Binder substitutions at the surface of an Spx/MgsR family protein

The target was an Spx/MgsR family RNA polymerase-binding regulatory protein from Sulfuricurvum.

Target sequence: MVRVFGIKNCDSVKKALQFLNAHSVPYEFHDFKTAPVGKEKISQWGRLVPVSTLFNTKGTTYRTLGLKSLALDDSGKIGWMSEHNLLIKRPVIESPKGLIVGFDPSQYEGIFAHAGQ

Starting minibinder sequence: SLKNFRPSPEGLKELRAIRDEYIARFRAAGDDKKLRRAVKKEAMAIFRAVRDKYFAAVKKNAGKPGGAELMREYLEALRIVGRFNEETYTEDDQ

The predicted pose of the binder on its target:
């Protein structure tokens, strides 16, 4: 089962869902705003990809909170992401073939394109 | 409009009130994208100023009596601003 984590009004999430729909890939959408993920889930993701890959330093949440001044290590990044899920790069996609972070159409083609074949 | 902001529990109470005012103004703008951006820009200028004042106080008082309380207050200020950011997140926040 494919699970897509994010928020619906995020441009990267919209593009990812459009890709999955166009390739007839079934998925469940998990909305951070109505069902936030906690430290345990984020730690599980951090064992599958580098924590820095999950941690969104290019968005307005990171800049707004001024987190650069705190020089966070991985544990600190996980803690902040669990308190503010908007610090997590979107989308996070759980798939049978692995965890995908962000909208990356080349990676999506490699993982999902066979579903229509 | 927290020009006289001082790092304190009362200052945090005022920050929450300003946050709530700007969330309400953001929502009142509805689909007016230009007005939403202007409201958010104004709010973020206030929040950045408060953040900077608090962090300066934290740095000045690191390792001194009261320093741990200032750090807790600073982290609360970040949570207050974080709630604003969550309530006003749009496509422009990528």
């Amino acid at each position: 089962m494919v699970r897509v984590f994010g928020i619906k009004n995020c441009d990267s999430v919209k593009k990812a869902l459009q890709f999955l729909n166009a390739h007839s890939v079934p998925y469940e959408f998990h909305d951070f705003k109505t069902a936030p993920v906690g430290k345990e889930k984020i730690s599980q993701w951090g064992r599958l990809v580098p924590v820095s890959t999950l941690f969104n330093t290019k968005g307005t949440t990171y800049r707004t909170l001024g987190l650069k001044s705190l020089a966070l290590d991985d544990s600190g990044k996980i803690g902040w992401m669990s308190e503010h899920n908007l610090l997590i790069k979107r989308p996070v996609i759980e798939s049978p073939k692995g965890l995908i972070v962000g909208f990356d159409p080349s990676q999506y083609e490699g993982i999902f394109a066979h579903a229509g074949q | 409009s927290l020009k006289n902001f001082r790092p304190s529990p009362e200052g945090l109470k005022e920050l929450r009130a300003i946050r709530d005012e700007y969330i309400a103004r953001f929502r009142a703008a509805g689909d007016d994208k230009k007005l939403r951006r202007a409201v958010k820009k104004e709010a973020m200028a206030i929040f950045r100023a408060v953040r900077d004042k608090y962090f300066a106080a934290v740095k000045k008082n690191a390792g001194k009596p009261g320093g741990a309380e200032l750090m807790r207050e600073y982290l609360e200020a970040l949570r207050i601003v974080g709630r604003f950011n969550e309530e006003t997140y749009t496509e422009d926040d990528q």

All structures and changes in binding described here were computed, not measured.

1. Introduced into the starting binder, F55L+N85L gave a greatly improved predicted affinity. N85, on binder helix 3, had hydrogen-bonded to target T61. Leucine gave up that bond but lay against target T61, T64 and L65, and binder R51 and V81 also met L65. Binder Y89 reached target N9 while losing its hydrogen bond to R90. On helix 2, L55 only grazed target S69, where phenylalanine had rested. The likeliest source of the gain was L85, whose nonpolar side chain suited a patch of threonine methyl groups and leucine, although it was not tested alone. This became the working design.

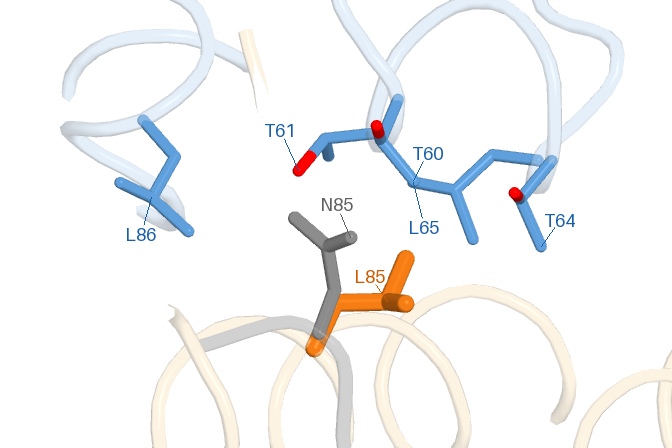
N85L beside target T61, T64 and L65, with the old side chain gray, the new one orange and target residues blue. These views use one predicted model apiece and draw its polar contacts as dashes; only those that persist from model to model count as bonds in the text.

2. Computed scoring of G82Q+L85K against the target placed it far below the working design. Binder G82 had sat lightly against target L65 and H84, next to the patch covered by L85. The variant could not be placed reliably on the target, so its contacts were unknown. Lysine plausibly brought a charge onto a largely nonpolar surface, and glutamine may have needed more room than glycine had left.

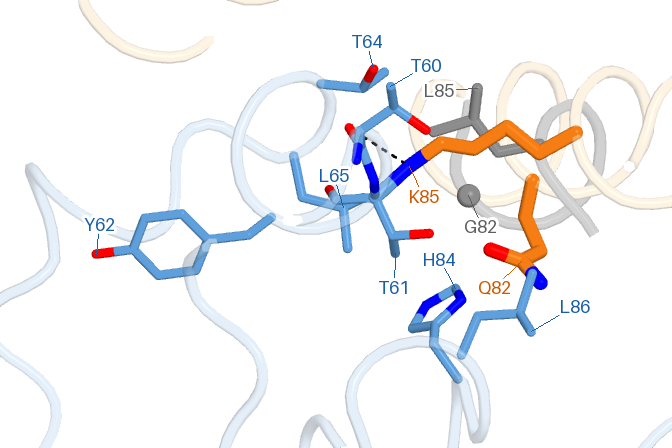
G82Q+L85K near target T61, T64, L65 and H84.

3. For G67L+Y89V, the predicted binding outlook was strongly negative. G67, on binder helix 3, had made no lasting contact, whereas the loop residue Y89 had covered target I7, N9 and L86. No dependable structure of the complex emerged. Valine was probably too short to replace an aromatic ring across that surface, though an effect of G67L on the binder's fold could not be excluded.

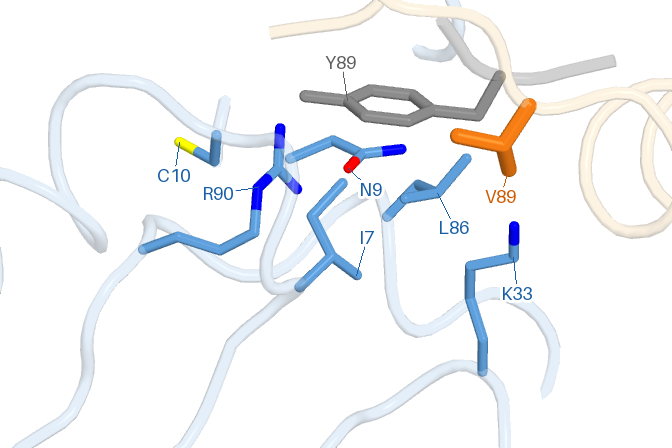
Y89V among target I7, N9, L86 and R90.

4. With L78F+R83L in the binder, modelled affinity was severely compromised. On helix 3, L78 had nestled against target L65 and W80, while R83 had only brushed target H84. The binding geometry of the variant was too uncertain to interpret. Phenylalanine preserves hydrophobicity but is larger and flatter than leucine, so a poor fit at position 78 was a reasonable suspicion.

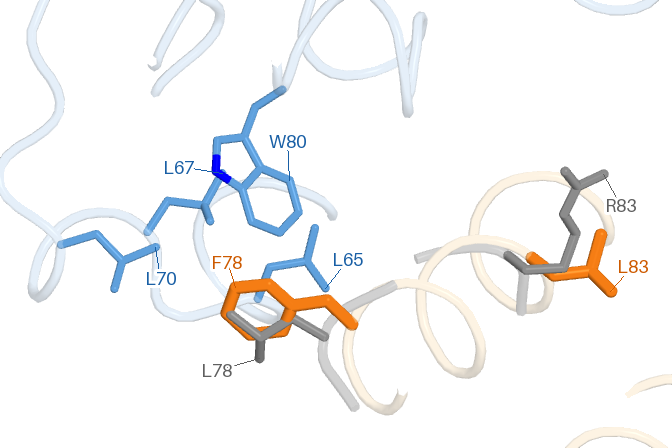
L78F+R83L with target L65, L67, L70 and W80.

5. Scored against the target, L55F+V81I was predicted to lie above the working design. Restoring F55 on binder helix 2 renewed close contact with target S69. On helix 3, I81 leaned on target L65 as valine had, and its extra carbon may have filled that nonpolar junction more completely. Either substitution could have supplied the gain, and both were carried forward alongside L85.

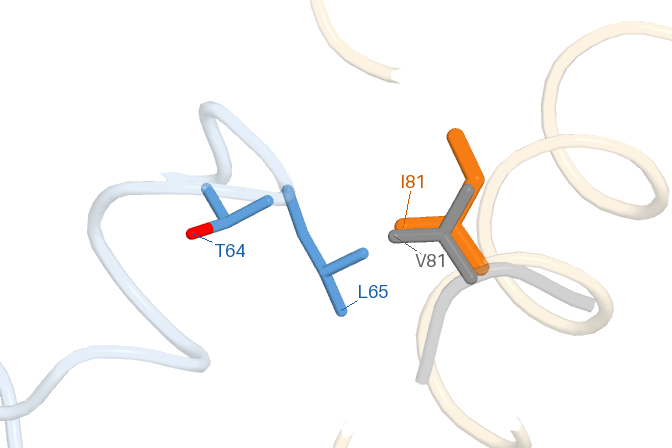
V81I next to target T64 and L65.

6. The computed outlook for binding with Y89S+D93E was very unfavorable. In the binder's terminal loop, S89 hydrogen-bonded to target K33 but abandoned the tyrosine's contacts with I7, N9 and L86. Binder D93 had held target T60 through packing and hydrogen bonds, including one between backbones; the longer E93 lay against target L86 instead, and binder E86 lost its contact there. The new polar bonds apparently did not repay the loss of the original loop arrangement.

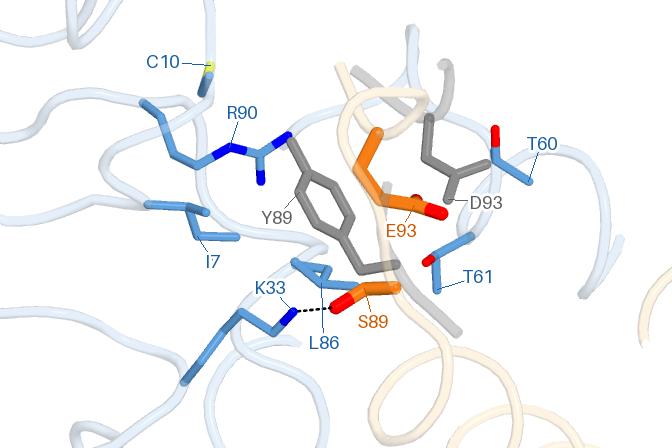
Y89S+D93E with target I7, K33, T60 and L86.

7. Placing L75M+E86Y in helix 3 sharply reduced the expected affinity. M75 kept the leucine's contact with target L70 and added W80. Binder E86 had hydrogen-bonded to target H84 and rested on H84 and L86. Tyrosine retained L86 but left H84, bonding instead to the backbone of target F32 and K33, and binder Q94 lost its backbone bond to target R90. Reaching new partners may have displaced more useful interactions.

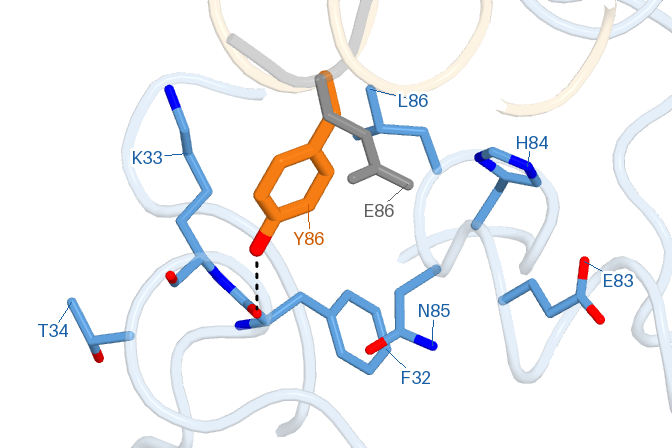
E86Y near target F32, K33, H84 and L86.

8. The calculations ranked E86S+D93Q far beneath the working design. At binder position 86, the short serine lost the hydrogen bond to target H84 and scarcely reached L86. Q93 made no stable contact where aspartate had engaged target T60, and binder Y89 slipped off target N9. Two polar attachments disappeared together, which probably explained the decline but left their separate shares unknown.

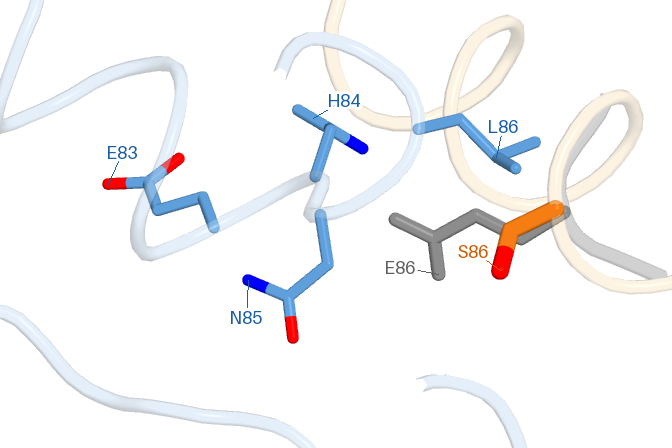
E86S beside target E83, H84 and L86.

9. R79Y+R83L had a negative predicted binding outlook. R79, on binder helix 3, had lain against target W80, a favorable kind of pairing between a cationic side chain and an aromatic ring. Tyrosine contacted target H84 instead. Binder position 83 only skimmed H84 with either residue, so leaving W80 was the more visible explanation, although removing two positive charges might also have mattered.

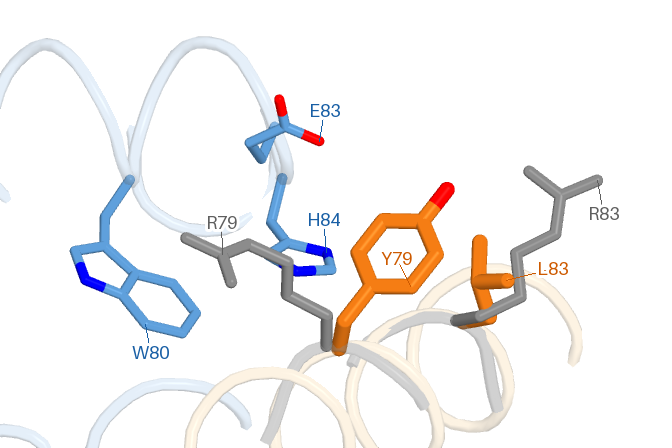
R79Y+R83L with target W80, E83 and H84.

10. Built into the binder, Y74F+I81V gave a much weaker computed affinity. Y74, on helix 3, had made glancing contacts with target L65, S69 and L70; phenylalanine settled onto L70, and V81 still met L65. Elsewhere, binder R51 gained target G66, but binder R79 and E86 lost their packing with target W80 and H84, respectively. The result agreed with design 5 in suggesting a preference for isoleucine at 81, though these modest shifts did not clearly account for so large a drop.

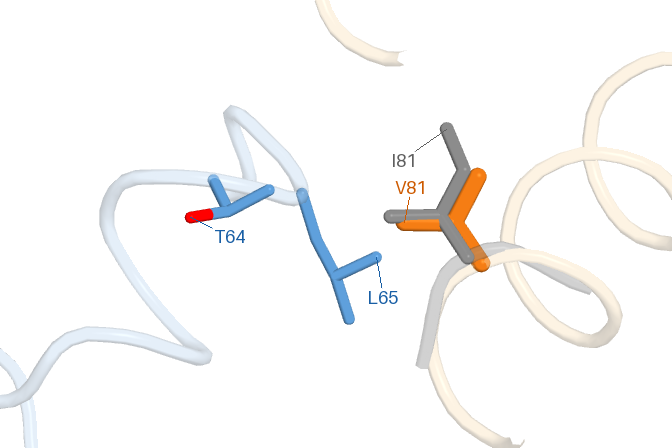
I81V next to target T64 and L65.

11. Modelled against the target, R48E+G82A ranked above the working design. Position 48, on binder helix 2, hardly met target T64 before or after. On helix 3, alanine turned the glycine's faint contacts with target L65 and H84 into close packing. Binder M44 also gained target T60, while binder R79 no longer packed against W80, nor E86 against H84. A methyl group could both fill a small gap and stabilize the helix, making A82 the likelier contributor, though the charge reversal at 48 may have helped. Both substitutions entered the working design.

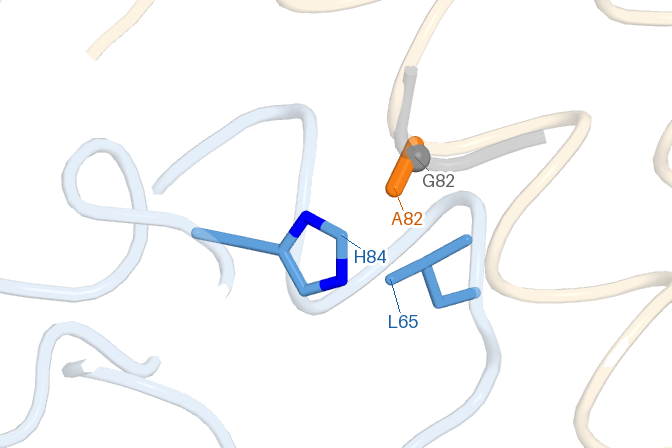
G82A beside target L65 and H84.

12. With L78Q+E86Q, the predicted prospects for binding worsened. Binder Q78 stayed against target W80 but exchanged packing on L65 for a hydrogen bond to its backbone. Binder Q86 lost the glutamate's bond to target H84 and kept only marginal contacts. Binder Y74 gained a bond to target S69 and L75 reached L70, but M44 and D93 both released target T60. The added hydrogen bonds seemed insufficient compensation, perhaps because polar groups must shed water to form them.

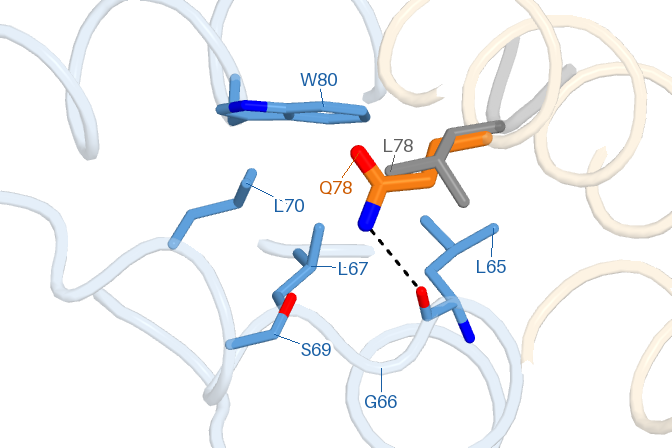
L78Q among target L65, S69, L70 and W80.

13. Introducing L78V+D93N left the predicted affinity heavily compromised. Binder V78 still contacted target L65 and W80, and binder L85 gained contact with L65. In the loop, N93 made only a backbone hydrogen bond to target T60, replacing the aspartate's bond and packing. Both substitutions looked conservative, but the shorter valine may have filled its site less well, and a neutral amide may have been a poorer partner than a carboxylate for the threonine.

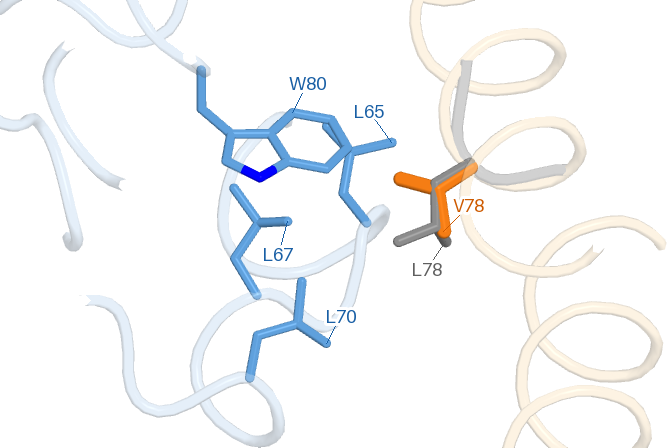
L78V with target L65, L70 and W80.

14. Computational scoring put A82M+E91A well below the working design, a large loss. Binder M82 retained target L65 and H84 and extended to T61 and L86, while binder L75 and L85 gained target L70 and L65, respectively. Loop position 91 remained at the fringe of target N9. The contacts alone did not explain the outcome. Methionine may have crowded a site suited to a small residue, as suspected for glutamine in design 2, or the charge of E91 may have mattered.

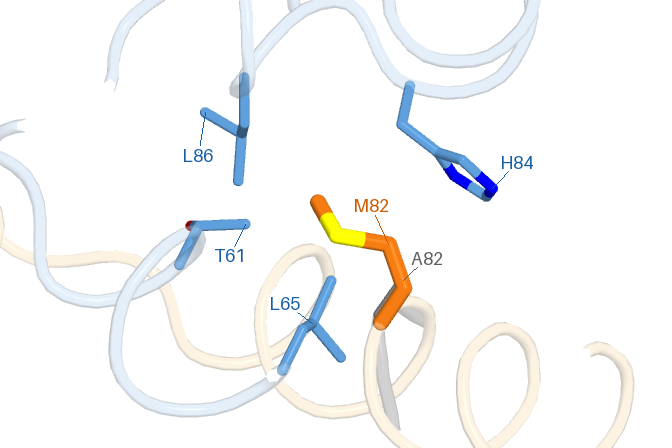
A82M among target T61, L65, H84 and L86.

15. The modelled binding outlook for L78N+Q94G was strongly negative. Binder N78 remained against target L65 and W80 but offered these nonpolar residues a polar amide. At the binder's end, G94 kept the backbone bond to target R90 and lost the one to N56, possibly through greater flexibility. Binder A82 also left target L65, and E86 lost its bond to H84. Gains elsewhere, including a salt bridge from binder R79 to target E83, evidently fell short of offsetting these changes.

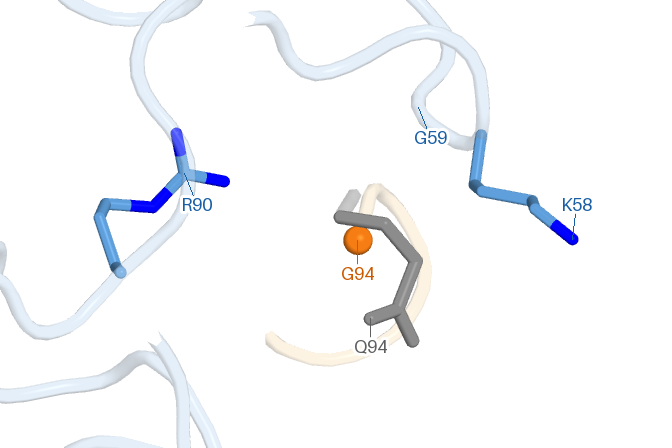
Q94G near target K58, G59 and R90.

16. Once in the binder, E48L+Y74H lowered the expected affinity. Position 48 stayed at the edge of target T64, while the smaller, more polar H74 largely lost the tyrosine's contact with target L70. Binder L75 picked up L70, and R79 engaged target W80 and E83. However, binder M44 left target T60, and hydrogen bonds from binder R51 to the target R63 backbone and from D93 to T60 disappeared. These scattered losses probably outweighed the gains, and the working design was retained.

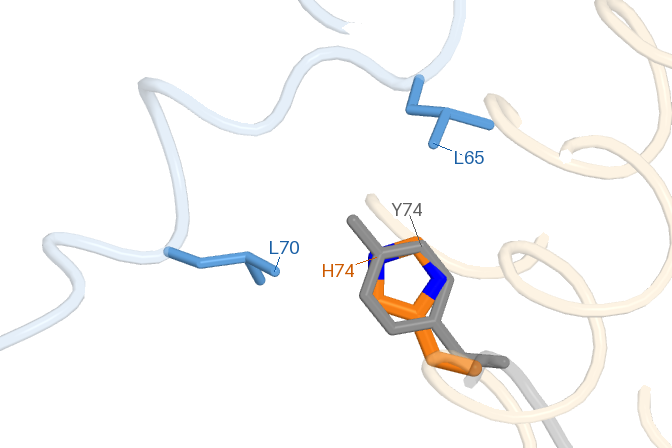
Y74H beside target L65 and L70.

The best overall was design 11, which differed from the start by R48E+V81I+G82A+N85L and was predicted to bind far better, with a confidently modelled interface.

Final sequence: SLKNFRPSPEGLKELRAIRDEYIARFRAAGDDKKLRRAVKKEAMAIFEAVRDKYFAAVKKNAGKPGGAELMREYLEALRIIARFLEETYTEDDQ

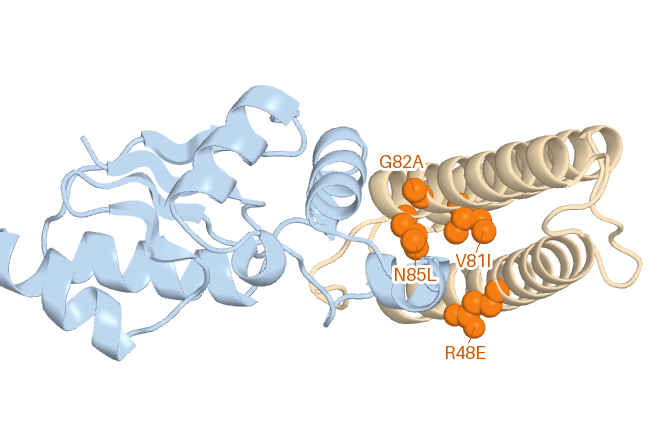
The whole final complex, with the target pale blue, the binder pale orange and the side chains of R48E+V81I+G82A+N85L as orange spheres.

Taken together, the predictions favored a closely fitted nonpolar face on binder helix 3: leucine at 78 against target L65 and W80, isoleucine at 81 against L65, a small alanine at 82 against L65 and H84, and leucine at 85 over T61 and T64. Around this core, the aromatic binder residues F55 and Y74 covered target S69 and L70, M44 lay on target T60 and T64, and R51 hydrogen-bonded to the backbone of target R63 and T64.

Toward the binder's end, they favored glutamate at 86 for target H84, a large aromatic at 89 for target I7 and L86, aspartate at 93 for target T60, and a Q94 backbone within reach of target N56 and R90. Because substitutions came in pairs, each preference remained an inference. The predictions argued against resizing L78 or making it polar, adding bulk at 82, placing lysine at 85, shrinking Y89, and replacing E86 or D93, even with close chemical relatives.